Side-chain replacements in a minibinder against a DUF2513 domain-containing protein

The target is a DUF2513 domain-containing protein from Alphaproteobacteria.

Target sequence: MADPENIARFKDMAGRLLGALYATHPESQFADASLIFGDDEPSGADQNLFDDTVGYLVENGYLTAIPPQDIRLNDRSFDVLQKPNPITPQESIGSSLATWAADTTSEIGRGVAAQAAGAALSLLYSVIKSGS

Starting binder: SEAKLRELERVQKEAWKVSRNAAKEVMALRARIRNGIDVEEARRELEEALARYRRENGEKQAEIARIRRQL

Co-folded model of the target and the binder:
């Protein structure tokens, strides 16, 4: 069953964010939309989605917030992102997301990234709910 | 109204510029500290940059909140 548009957009943003943070882990990053959009100004809707996505991921235990404005993958998220990508098992999930997040040239790349982000979030949710 | 929506977009753009400029400045200062270049000066500049960001972003977020309440 295909996700509703709002969920697909969230998964796309989350995947891009997770990939960007994986690429520099364990260094924390200033939580700014330029992590995703570079020098391209996001629309108001995209800025709101970025802010909401960061908030959701911190609140639900996917990211560590480091005052005053930094974020980083927590250990559990990093461990999950090191797992093999089920689509391209030669790469980790995190490496696949980081490579895709850097590729700005293809609409097909965006679709693949949304699917990879969905897989990553499903695995992370499963680990967080079952972990202790 | 249409005029309030355009005002909101303008302030959101200003907030984005404040945040992006802070992110670039912080990144450059952290690189200086990591590389051992003028570390004490860079640490002081970093504290100042973060304080400036909090003030400027706080002002923009308060303005955004005010405009949204008027919609």

Every structure here is predicted, and every effect on binding is a model's judgment of the interface, not a measurement.

The first mutant, K13E/A23L, is far less likely to bind than the starting design, by the model. Binder Lys13 originally rests against target Glu41, and binder Ala23 against target Phe30 and Asp32. The mutant cannot be placed on the target with confidence, so its contacts are unknown. Glutamate may repel Glu41, and leucine may be too large for alanine's space, but the two effects cannot be separated here. The starting sequence remains the working design.

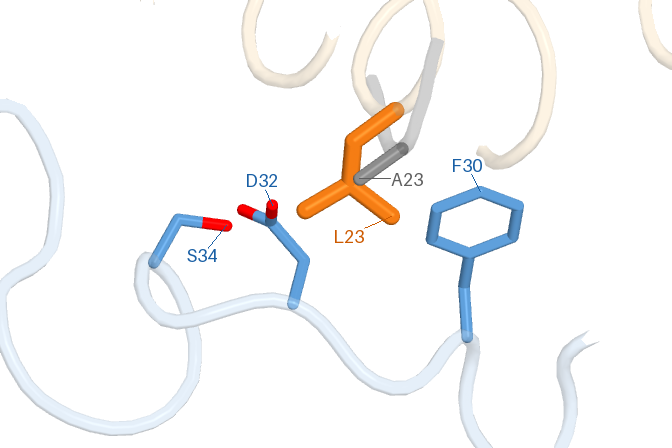
A23L is overlaid on the earlier pose, with the old side chain gray, the new one orange, and target Phe30, Asp32 and Ser34 blue. Dashes in these pictures mark polar contacts in a single prediction; the text follows the consensus of the predictions, so the two can differ.

R30N also makes binding far less likely in the prediction. Arg30, on the binder's first helix, forms a salt bridge with target Asp70, and no reliable pose emerges without it. Asparagine is neutral and much shorter, so it probably lacks both the charge and the reach to hold that carboxylate.

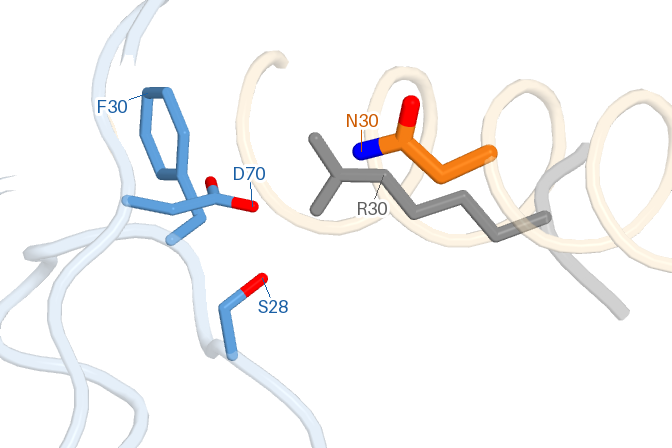
R30N is shown with target Ser28, Phe30 and Asp70.

With A23K, the model finds the design less likely to bind. Alanine's contacts with target Phe30 and Asp32 give way to an uncertain placement. A lysine near an aspartate might look attractive, but where a methyl group already touches the target, lack of room may matter more than complementary charge.

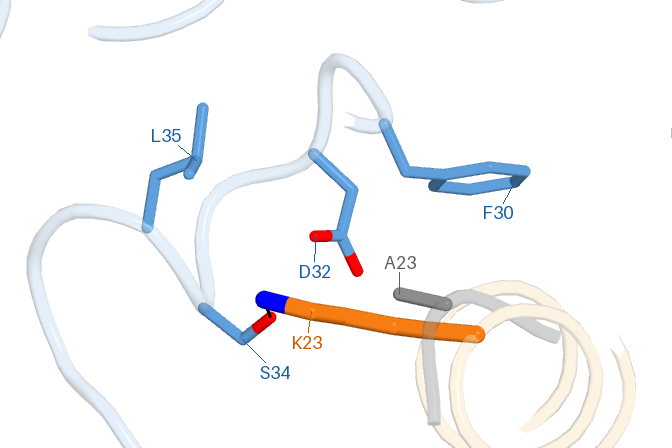
A23K is shown beside target Phe30, Asp32, Ser34 and Leu35.

The double mutant K24E/L50I is predicted to be much less likely to bind. In the working design, Lys24 forms a salt bridge with target Asp39, while Leu50, on the second helix, lies against target Phe30 and Pro68. The mutant has no dependable pose. Glutamate would put like charges together, and isoleucine branches closer to the backbone than leucine, which could disturb the packing. Either or both may be responsible.

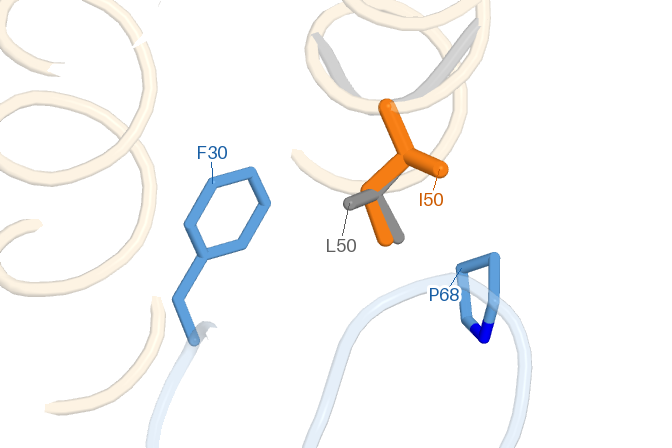
L50I is overlaid on the earlier pose, next to target Phe30 and Pro68.

V26F lowers the modelled likelihood of binding. Binder Val26 touches the ring of target Phe30, and with phenylalanine in its place the binder's position becomes uncertain. Two aromatic rings can pack well, but only with enough space and a suitable angle, and the compact valine seems to fit better.

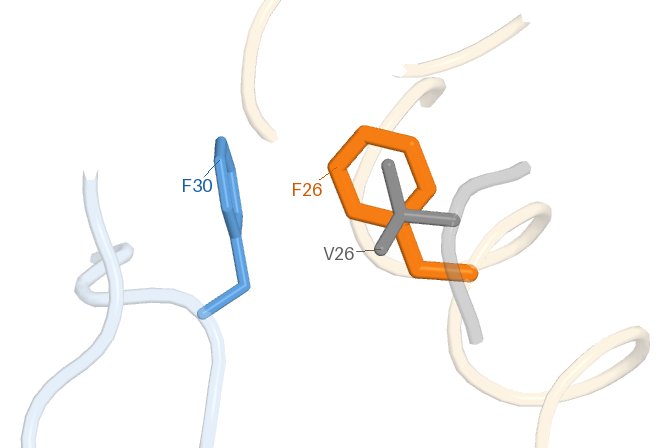
V26F is shown with target Phe30.

By the model, K24N is less likely to bind as well. It removes the charge that pairs binder Lys24 with target Asp39, and no trustworthy complex is found. Since binder Leu50 is untouched this time, the lysine appears useful in its own right in this design, plausibly through that salt bridge.

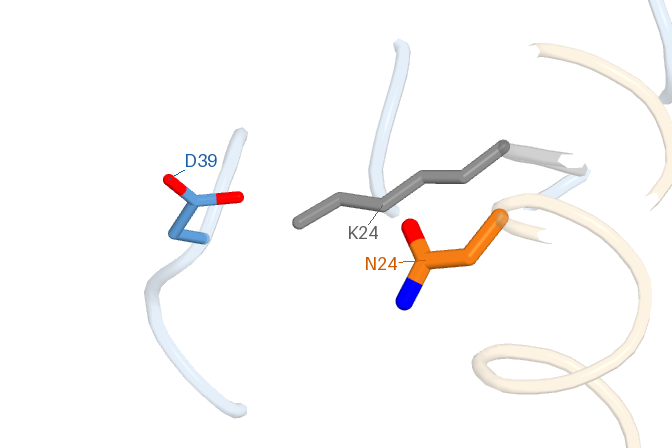
K24N is shown with target Asp39.

R20K leaves the predicted chance of binding about the same. Binder Arg20 only grazes target Asp32, Ser34, Gly38 and Asp39, whereas lysine settles against Asp39 and forms a salt bridge with it. Meanwhile, binder Trp16 loses its own contact with Asp39. The gain and loss may cancel, and the replacement is not kept.

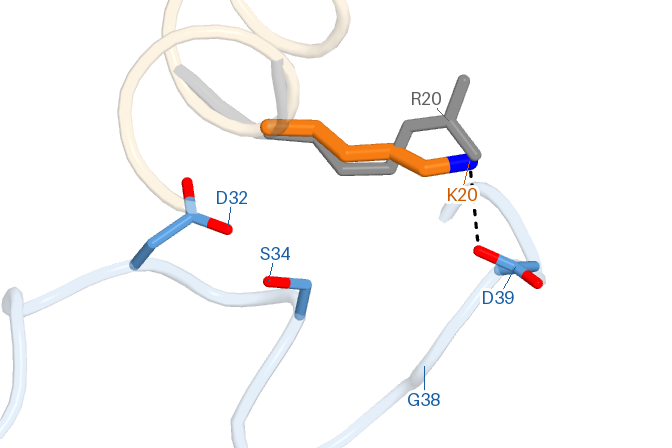
R20K is shown among target Asp32, Ser34, Gly38 and Asp39.

The mutant R54F is more likely to bind, according to the model. At this position on the binder's second helix, both arginine and phenylalanine lie against target Pro68. Aromatic rings often pack well on proline, and losing the positive charge could also matter, but the unchanged contact does not reveal the reason. R54F is carried into the working design.

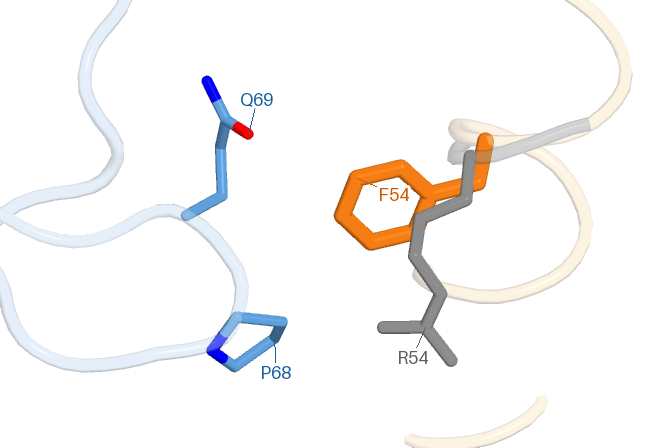
R54F is shown beside target Pro68 and Gln69.

Adding W16N/K17R makes binding more likely again in the prediction. Binder Trp16 spreads across target Ala33, Ser34 and the stretch from Asp39 to Pro42, while the smaller Asn16 touches target Gln47 instead. Binder position 17 makes no lasting contact as either lysine or arginine. Nearby, binder Lys13 loses its packing and salt bridge with target Glu41. Binder Arg20, which in the R54F design has a salt bridge to target Asp39, trades it for a backbone hydrogen bond to target Asp32. Removing a bulky ring from this acidic loop may let the helix sit better, although neither replacement can be credited alone. Both join the working design.

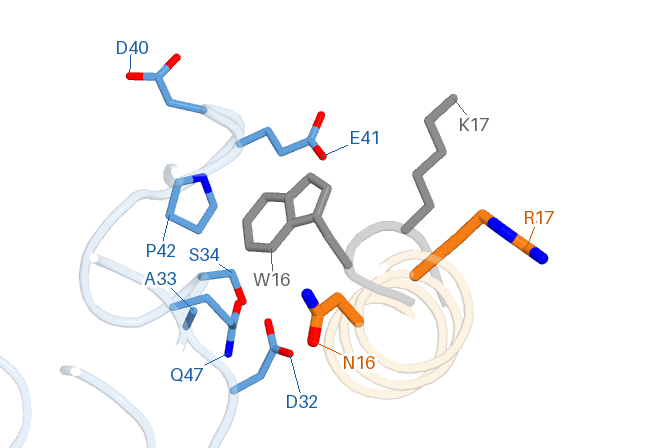
W16N/K17R is shown with target residues including Asp32, Ser34, Glu41, Pro42 and Gln47.

R20N, made on this new background, is judged far less likely to bind. Binder Arg20 now has the backbone hydrogen bond to target Asp32 and a hydrogen bond to the backbone of target Asp39. With asparagine, the model cannot settle on a complex. Lysine was tolerated here earlier, which suggests that the position needs a long, positive side chain to reach the acidic loop.

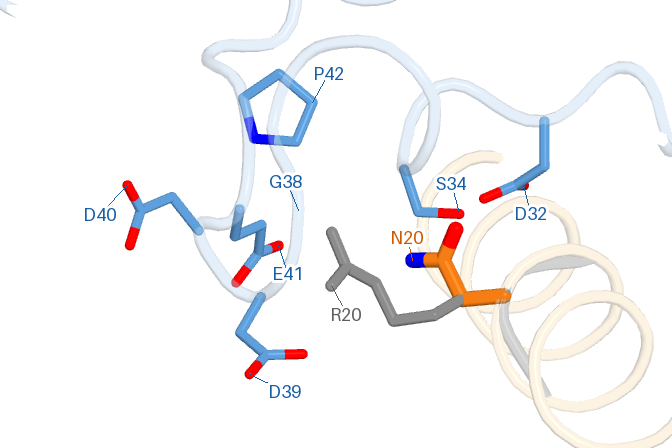
R20N is overlaid on the earlier pose, near target Asp32, Ser34 and Gly38 through Pro42.

Binding becomes far less likely with L50F, by the model. Binder Leu50 fits against target Phe30 and Pro68, whereas the phenylalanine mutant has no convincing placement. Both side chains are hydrophobic, so the likely difficulty is shape: a broad, rigid ring may not fit where leucine does.

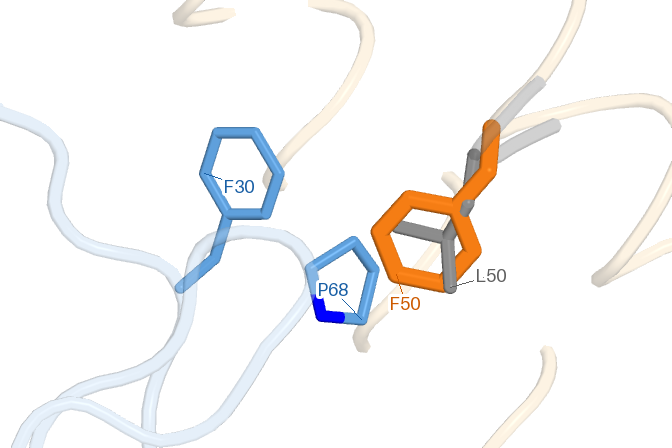
L50F is shown with target Phe30 and Pro68.

The model rates A23F/L50S much less likely to bind. Binder Ala23 and Leu50 both touch target Phe30, and they also touch target Asp32 and Pro68, respectively. No reliable pose survives the pair of replacements. Phenylalanine could crowd one spot while the small, polar serine leaves a gap at the other, though their shares of the loss are unknown.

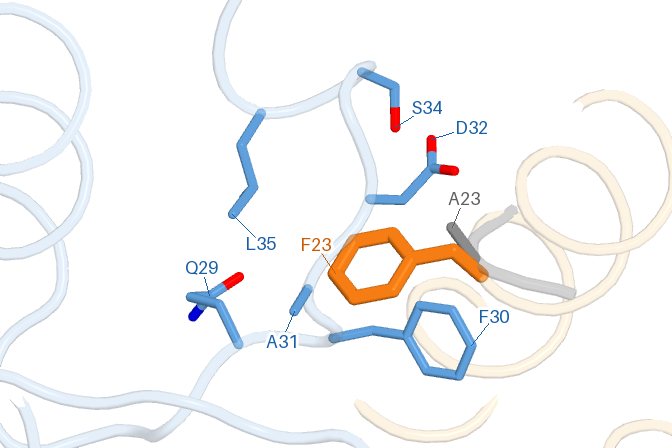
A23F from the double mutant is overlaid on the earlier pose, near target Gln29 through Asp32.

F54E is more likely to bind than the working design, by the model. Glutamate rests on target Pro68 just as phenylalanine does, and the neighboring binder Tyr53 gains a hydrogen bond to target Gln69. An aromatic ring is evidently unnecessary at position 54, since all three residues tried there make the proline contact. The benefit may come from a subtle shift that positions Tyr53 better. The working design now carries Glu54.

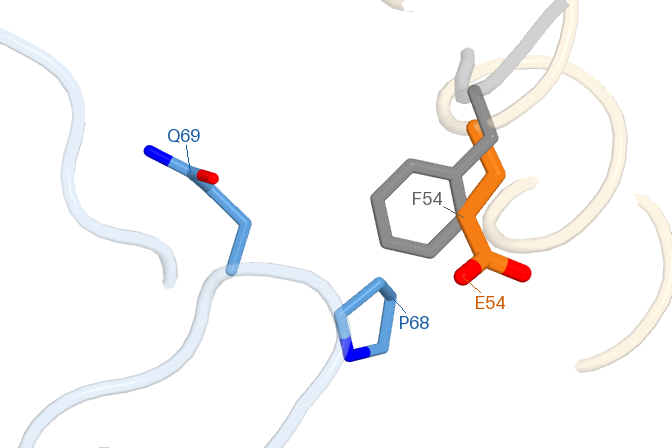
F54E is shown beside target Pro68 and Gln69.

V26F/R30S sharply reduces the predicted likelihood of binding. It alters the valine that touches target Phe30 and removes the arginine that pairs with target Asp70, leaving the pose unresolved. V26F was already unfavorable alone in the starting design, and serine, like asparagine, is short and uncharged, so both replacements probably contribute.

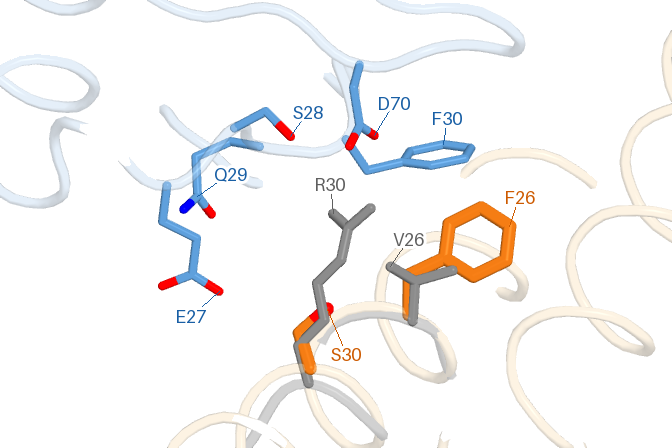
V26F/R30S is overlaid on the earlier pose, with target Glu27 through Phe30 and Asp70.

In the model, S19T is about as likely to bind as the working design. Binder Ser19 makes a hydrogen bond to target Asp32, while threonine simply leans against that residue. Binder Arg20 also loses its backbone hydrogen bond to Asp32, but binder Tyr53 gains contact with target Pro68. The added packing may offset the lost polar contacts, and serine stays.

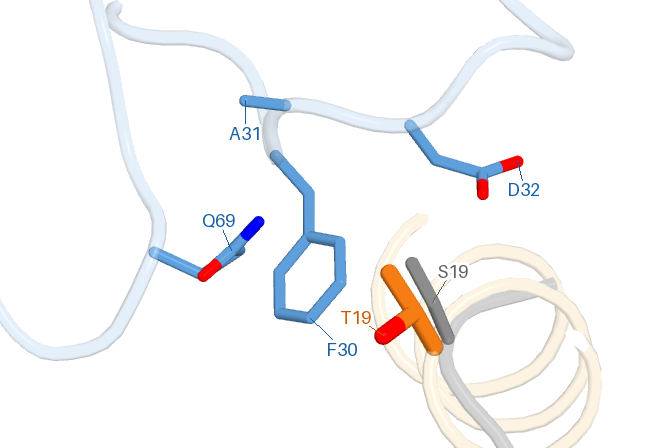
S19T is shown with target Phe30, Ala31, Asp32 and Gln69.

A23F on its own is predicted to be far less likely to bind. Alanine's close fit against target Phe30 and Asp32 again gives way to an undetermined pose, this time with binder Leu50 intact. Phenylalanine alone is thus enough for a large loss. Together with the leucine and lysine mutants, this suggests that position 23 has room only for a small side chain.

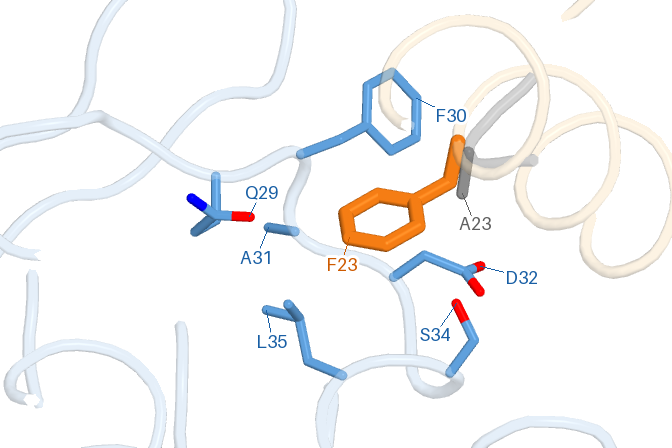
The single replacement A23F is overlaid on the earlier pose, near target Phe30, Asp32, Ser34 and Leu35.

The best design overall carries W16N/K17R/R54E relative to the start. By the model, it is far more likely to bind than the starting design, and its interface is predicted with confidence.

Final binder: SEAKLRELERVQKEANRVSRNAAKEVMALRARIRNGIDVEEARRELEEALARYERENGEKQAEIARIRRQL

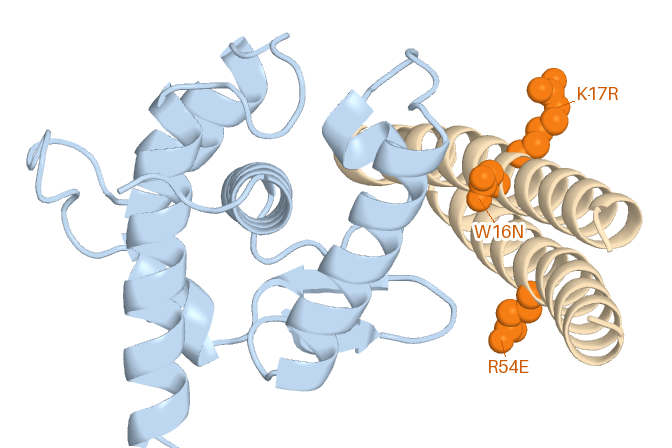
The final complex is shown with the target pale blue, the binder pale orange, and side chains that differ from the start as orange spheres.

The predictions favor a binder that surrounds target Phe30 with closely fitting side chains: Ala22, Ala23 and Val26 from the first helix, and Leu50 and Tyr53 from the second. Binder position 23 is best kept small, and positions 26 and 50 fare better as valine and leucine than as phenylalanine.

Around that center, the favored design meets the target's acidic residues with positive charges and hydrogen bonds. Binder Arg30 pairs with target Asp70, binder Ser19 and Arg20 engage target Asp32, and Arg20 also reaches the backbone of target Asp39. Threonine is tolerated at position 19. Binder Arg34 pairs with target Glu27, although its importance, like that of binder Ala22 and Tyr53, is untested. At the edges, the model prefers binder Glu54 against target Pro68, with Tyr53 hydrogen-bonded to target Gln69, and the binder pair Asn16 and Arg17 over tryptophan and lysine. The changes it disfavors are added bulk around target Phe30 and the loss of a long, positive side chain at binder position 20, 24 or 30.